# Minibinder mutations against an Actinomycetota tetratricopeptide repeat protein

The target is a tetratricopeptide repeat protein from Actinomycetota.

Target sequence: MYEWYTRGLELLRSGSASAALQLLIRAADAEPGSHSIREALGRAQFGARLFGEAAESFRGIVEEEPAEDYARFGLGLALSRMGDLEGAVEHLALAAAMRPDNQDYTRALRHARATLESRRRPTPDAEERDEGQ

Starting binder sequence: NEEEEKDNESTAEAIRNLLIRDDPVKNRDFVLHAVKRLSDTMKEENLAELSVDLVKIYRKRADDDDAREFVRRLYKVVKDRLGDKNVKELFKV

All structures and binding outcomes here are computational estimates, and none has been measured.

## Glu3Arg + Asp7Gln + His33Val

Glu3Arg + Asp7Gln + His33Val ranks far lower than the starting binder, which remains the parent sequence. In the binder's first helix, Glu3 and Asp7 originally form salt bridges with target Arg110 and Arg113; in its second, His33 rests against target Met98. The variant cannot be placed reliably, plausibly because both acids are gone and a positive charge now faces the arginines.

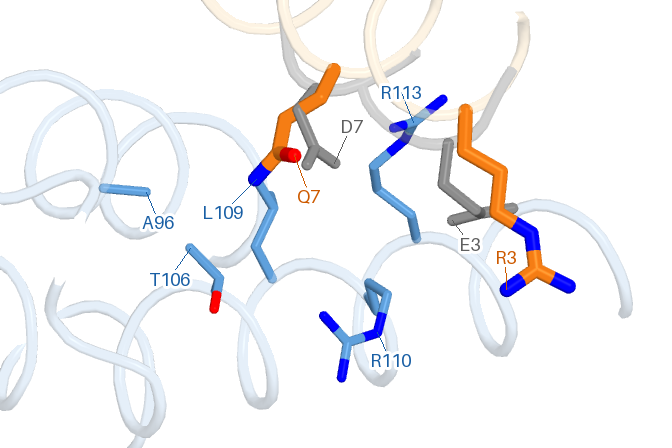
Asp7Gln and Glu3Arg near target Leu109, Arg110 and Arg113, with old side chains gray, new ones orange and target residues blue. Only one of the repeated predictions is pictured each time, with dashes for its possible hydrogen bonds; the description keeps to bonds found in a majority of the models.

## Ser10Asp + Arg37Gln

Ser10Asp + Arg37Gln ranks higher and becomes the parent sequence. Binder Ser10 only hydrogen-bonds to target Arg113, whereas Asp10 forms a salt bridge with it and lies against target Val89 and Leu109. Binder position 37 still touches target Pro100, while binder Thr11 loses its hydrogen bond to the target Ala93 backbone. The added charge pairing may help, but this step isolates neither mutation.

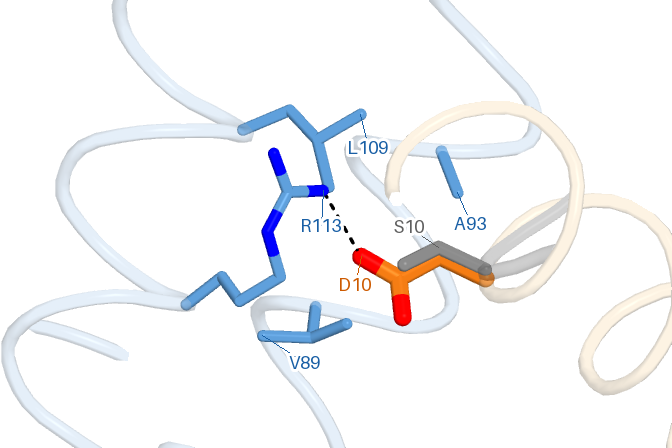
Ser10Asp with target Val89, Ala93, Leu109 and Arg113.

## Lys6Arg + Phe30Met + His33Trp

Lys6Arg + Phe30Met + His33Trp ranks about level with the parent sequence and is not kept. Binder Arg6 retains a salt bridge to target Glu117 but brings like charge close to target Arg113. Binder Met30 keeps target Ala67, Leu94 and Met98 while giving up Pro66 and Arg72, and binder Trp33 still covers that Met98. This largely nonpolar patch seems to accept different hydrophobic shapes.

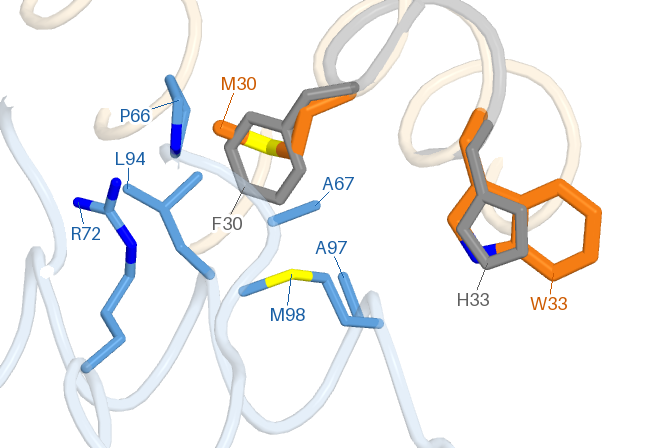
Phe30Met and His33Trp beside target Pro66, Ala67, Leu94 and Met98.

## Asn17Gln + Leu18Ala + Lys26Met

By the score, Asn17Gln + Leu18Ala + Lys26Met is far inferior, and it is dropped. Binder position 17 withdraws from target Glu90, and position 18 loses a faint contact with target Leu94. Binder Met26 meets Leu94 instead of hydrogen-bonding to the target Glu63 backbone. New contacts from binder Val25 to target Val62, Glu63 and Arg72 suggest a shifted, less favorable fit.

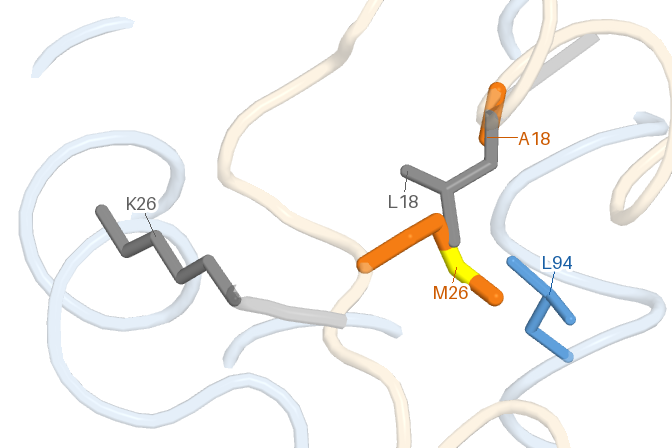
Lys26Met and Leu18Ala near target Leu94, with the old binder superimposed on the new pose.

## Glu3Gln + Phe30Glu

Glu3Gln + Phe30Glu ranks far lower and is discarded. In the parent sequence, Glu3 pairs with target Arg110 and Arg113, and Phe30 sits among target Pro66, Ala67, Arg72, Leu94 and Met98. No dependable arrangement emerges for the variant. Burying a carboxylate in that mostly nonpolar site is probably costly, though the lost charge at binder position 3 could contribute.

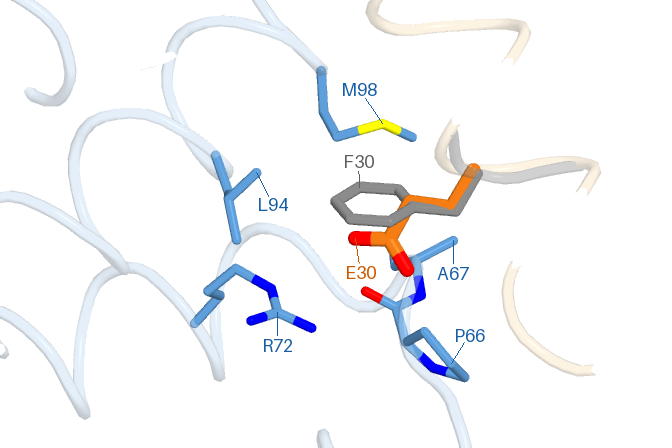
Phe30Glu overlaid on the earlier pose, among target Pro66, Ala67, Arg72, Leu94 and Met98.

## Glu4Met + Asn27Asp

The rank is essentially unchanged by Glu4Met + Asn27Asp, so the parent sequence stands. Binder position 4 only grazes target Arg110 with either side chain. Binder Asp27 loosens a contact with target Pro66, and binder Lys26 leaves target Glu64, suggesting that these contacts matter little.

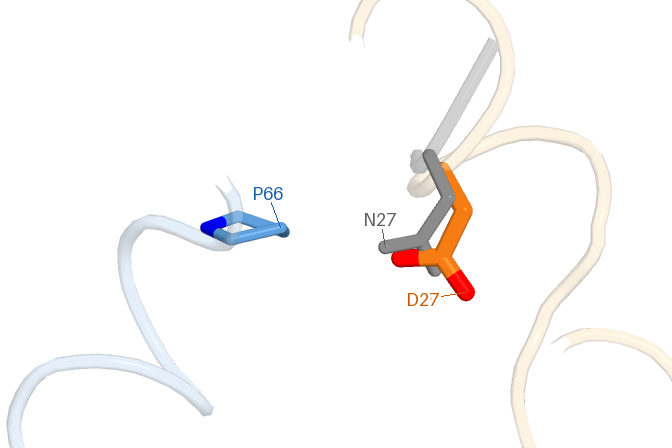
Asn27Asp next to target Pro66.

## Thr11Ala + His33Phe + Ala34Val

Thr11Ala + His33Phe + Ala34Val is superior by the score and is carried forward as the parent sequence. Binder Ala11 settles against target Ala93, which threonine only brushes, and binder Val34 reaches target Leu94. Binder Phe33 stays on target Met98, while binder Gln37 takes over histidine's hydrogen bond to that residue's backbone. Closer nonpolar packing may explain the gain, which belongs to the three mutations jointly.

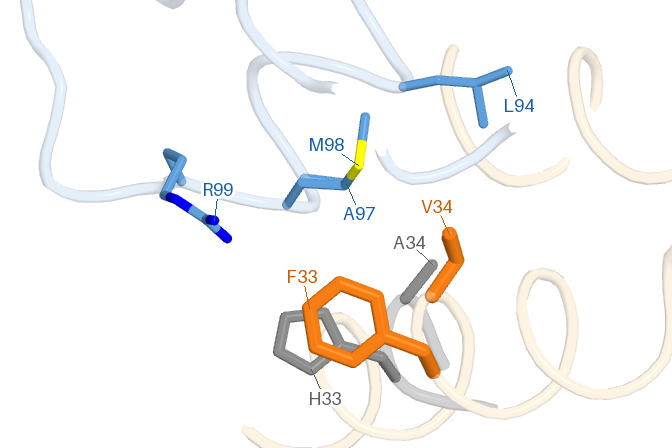
His33Phe and Ala34Val with target Leu94, Ala97, Met98 and Arg99.

## Asn27Gln + Phe30Leu + Gln37Arg

Asn27Gln + Phe30Leu + Gln37Arg ranks about the same and is not adopted. Binder Leu30 holds target Pro66, Ala67 and Met98 but no longer reaches Arg72 or Leu94. Binder Gln27 moves onto target Pro66, and binder Arg37 lacks the hydrogen bond to target Met98. These changes may offset one another, or each may be minor.

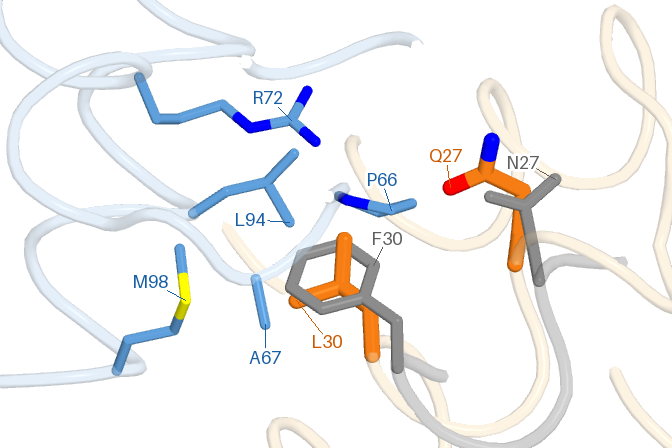
Phe30Leu and Asn27Gln near target Pro66, Ala67, Arg72, Leu94 and Met98.

## Glu3Leu + Arg28Met + Ser39Ala

With Glu3Leu + Arg28Met + Ser39Ala, the rank holds steady and the parent sequence is retained. Binder Leu3 gives up the salt bridges to target Arg110 and Arg113, while binder Lys6 gains one to target Glu117. Binder positions 28 and 39 have no lasting target contact before or after. Glu3 appears dispensable, perhaps because the binder still has Asp7 and Asp10.

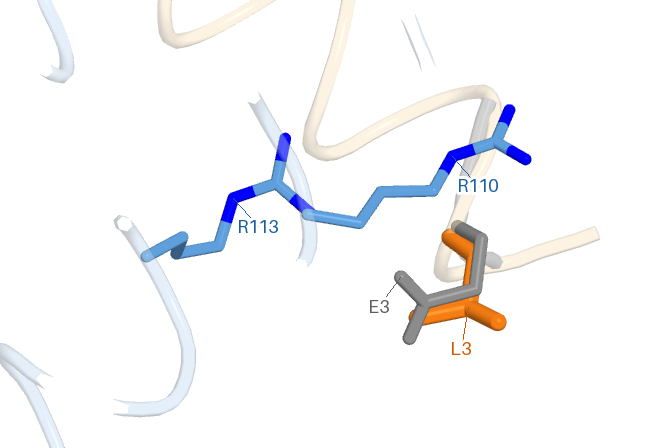
Glu3Leu beside target Arg110 and Arg113.

## Ala14Tyr + Phe30Tyr

Ala14Tyr + Phe30Tyr ranks far lower and is set aside. Binder Ala14 normally fits against target Glu90 and Leu94, and binder Phe30 fills the adjoining patch. The variant has no trustworthy pose. A ring at position 14 may not fit, or a hydroxyl at position 30 may be buried without a partner.

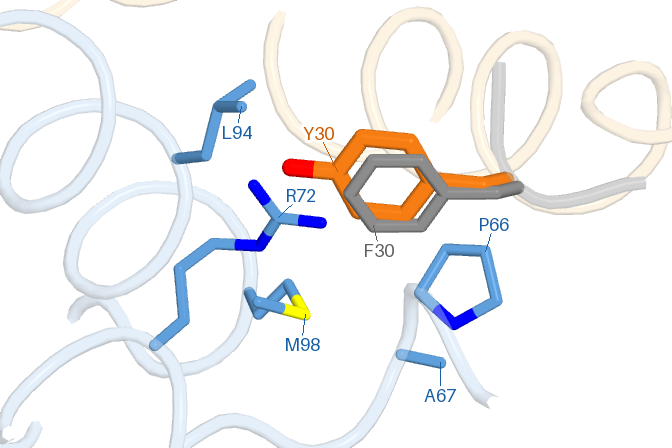
Phe30Tyr overlaid on the earlier pose, with target Pro66, Ala67, Arg72, Leu94 and Met98.

## Glu4Leu + Ala11Met + Arg21Ala

Glu4Leu + Ala11Met + Arg21Ala is far inferior by the score and is not kept. Binder Leu4 remains marginal, and binder Met11 spreads from target Ala93 onto Ala96 and Ala97. However, binder Arg21's salt bridge to target Glu90 disappears, and binder Phe30, Val34 and Gln37 each lose a contact. The missing charge pair, a wedging effect of methionine, or both could be responsible.

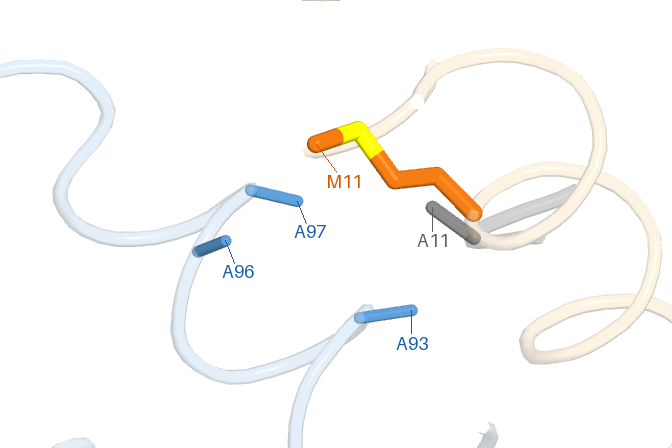
Ala11Met against target Ala93, Ala96 and Ala97.

## Glu3Gln + Gln37Arg

Glu3Gln + Gln37Arg is comparable by the score, leaving the parent sequence in place. Binder Gln3 replaces the salt bridges with a hydrogen bond to target Arg113 and still leans on target Arg110. Binder Arg37 keeps target Ala97 but loses the hydrogen bond to target Met98. Neither original side chain seems essential.

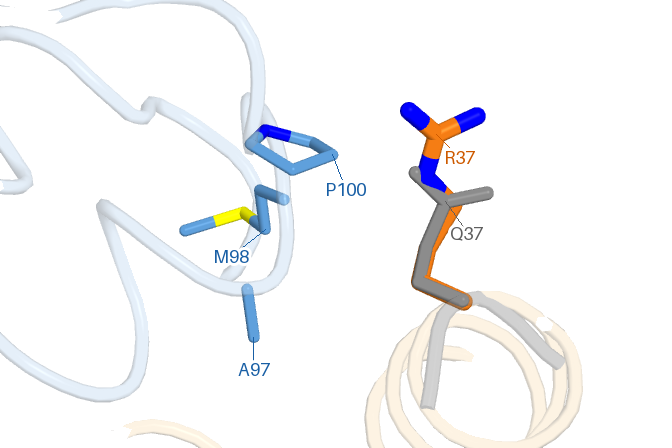
Gln37Arg with target Ala97, Met98 and Pro100.

## Asp10Gln + Ala14Met

Asp10Gln + Ala14Met ranks much lower and is discarded. At binder position 10, the salt bridge to target Arg113 becomes a hydrogen bond. Binder Met14 still touches target Glu90 and Leu94, but binder Lys6, Asn17 and Gln37 lose their hydrogen bonds to the target. Lost charge and added bulk are both plausible causes.

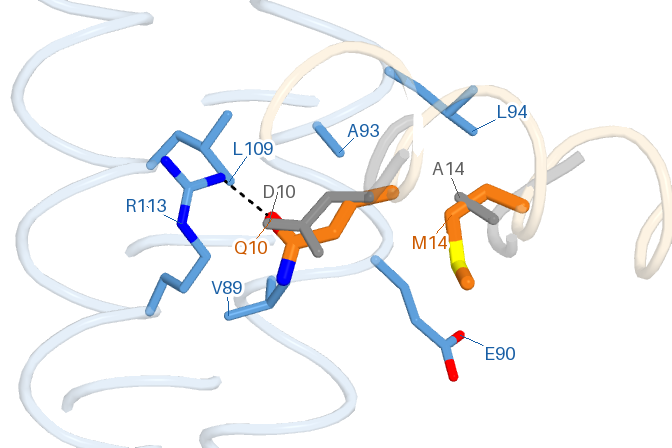
Asp10Gln and Ala14Met near target Val89, Glu90, Leu94 and Arg113.

## Asp7Val + Ala11Phe + Asn27Leu

The parent sequence ranks far higher than Asp7Val + Ala11Phe + Asn27Leu and is retained. The variant's placement is uncertain. Valine cannot reproduce binder Asp7's salt bridges to target Arg110 and Arg113, and binder Phe11 probably crowds target Ala93, where alanine fits closely. Binder Asn27 only skims target Pro66, so it has little contact to lose.

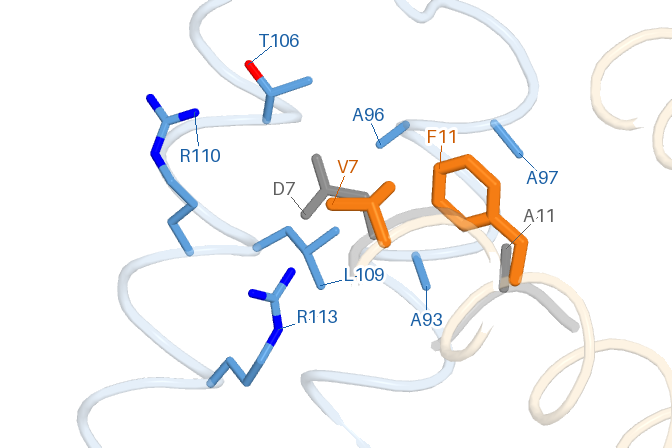
Asp7Val and Ala11Phe with target Ala93, Leu109, Arg110 and Arg113.

## Glu3Ile + Ala11Ser + Ala14Ile

Glu3Ile + Ala11Ser + Ala14Ile is greatly inferior by the score and is dropped. No convincing complex is predicted. Since the binder has tolerated losing Glu3, suspicion falls on its two alanines: Ser11 would put a hydroxyl against target Ala93, and branched Ile14 may crowd target Glu90 and Leu94.

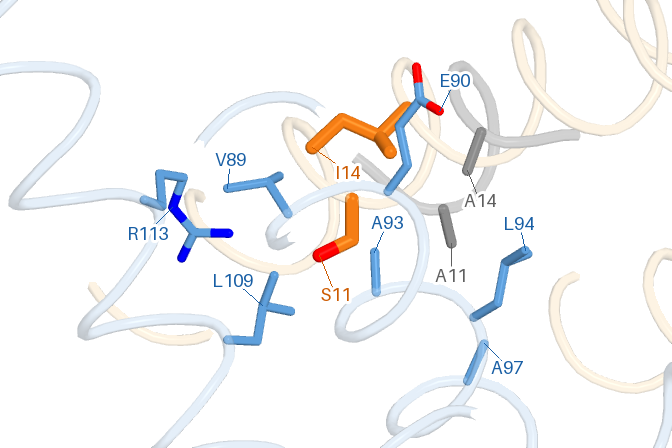
Ala14Ile and Ala11Ser overlaid on the earlier pose, near target Glu90, Ala93, Leu94 and Ala97.

## Glu3Gln + Asp10Ala + Ala14Gln

Glu3Gln + Asp10Ala + Ala14Gln ranks far lower and is not adopted. Binder positions 3 and 10 both lose their salt bridges to target Arg113, though Gln3 hydrogen-bonds to it. Binder Gln14 stays against target Glu90 and Leu94, while binder Asn17 and Gln37 again lose hydrogen bonds. Weaker charge pairing and crowding remain inseparable explanations.

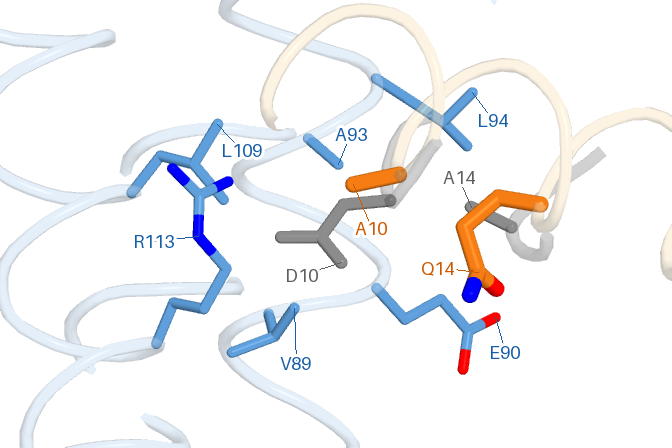
Asp10Ala and Ala14Gln beside target Val89, Glu90, Leu94 and Arg113.

## Glu3Gln + Lys6Thr + Phe33Ala

Glu3Gln + Lys6Thr + Phe33Ala ranks on a par with the parent sequence, which stays. Binder Gln3 trades its salt bridges for a hydrogen bond to target Arg110, and binder Thr6 touches target Arg113 without the former backbone hydrogen bond. Binder Ala33 falls short of target Met98, suggesting that a ring there is optional.

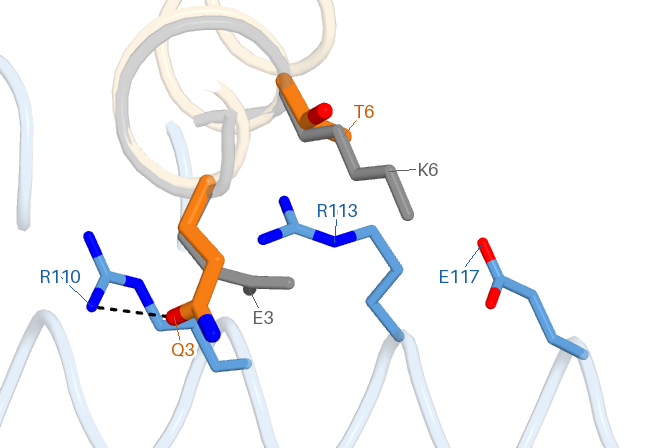
Glu3Gln and Lys6Thr with target Arg110, Arg113 and Glu117.

## Ser10Asp + Thr11Ala + His33Phe + Ala34Val + Arg37Gln

The best design carries these five mutations, ranks far higher than the starting binder and has a confidently predicted interface.

Final sequence: NEEEEKDNEDAAEAIRNLLIRDDPVKNRDFVLFVVKQLSDTMKEENLAELSVDLVKIYRKRADDDDAREFVRRLYKVVKDRLGDKNVKELFKV

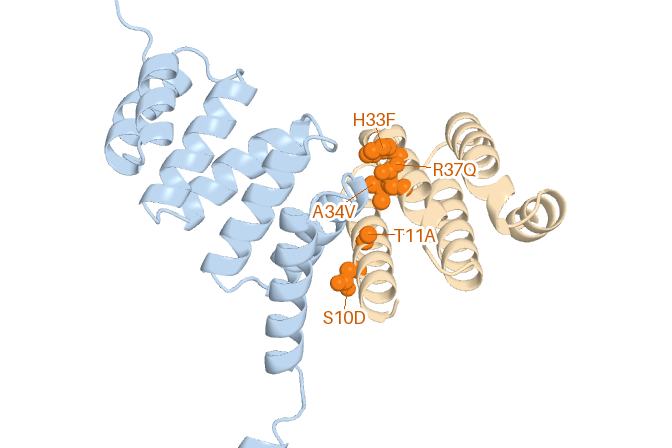
The final complex, with the target pale blue, the binder pale orange and the side chains that differ from the start as orange spheres.

The predictions favor a first binder helix that presents acids to target Arg110 and Arg113, especially Asp7 and Asp10, followed by alanines at positions 11 and 14 against target Glu90, Ala93 and Leu94. Every variant that removes either aspartate or enlarges either alanine ranks far lower, although always alongside other mutations. With the same caveat, they favor keeping binder Asn17 and Arg21 as polar partners for target Glu90, and binder Lys26 for the target Glu63 backbone.

On the second helix, they favor a hydrophobic residue at binder position 30, facing target Ala67 and Met98. Phenylalanine, methionine and leucine all appear acceptable, whereas variants with glutamate or tyrosine rank far lower. Binder positions 3, 6, 33 and 37 are more permissive. For predicted binding, the changes to avoid are stripping negative charge opposite the target arginines, adding bulk at binder positions 11 and 14, and placing a polar group at position 30.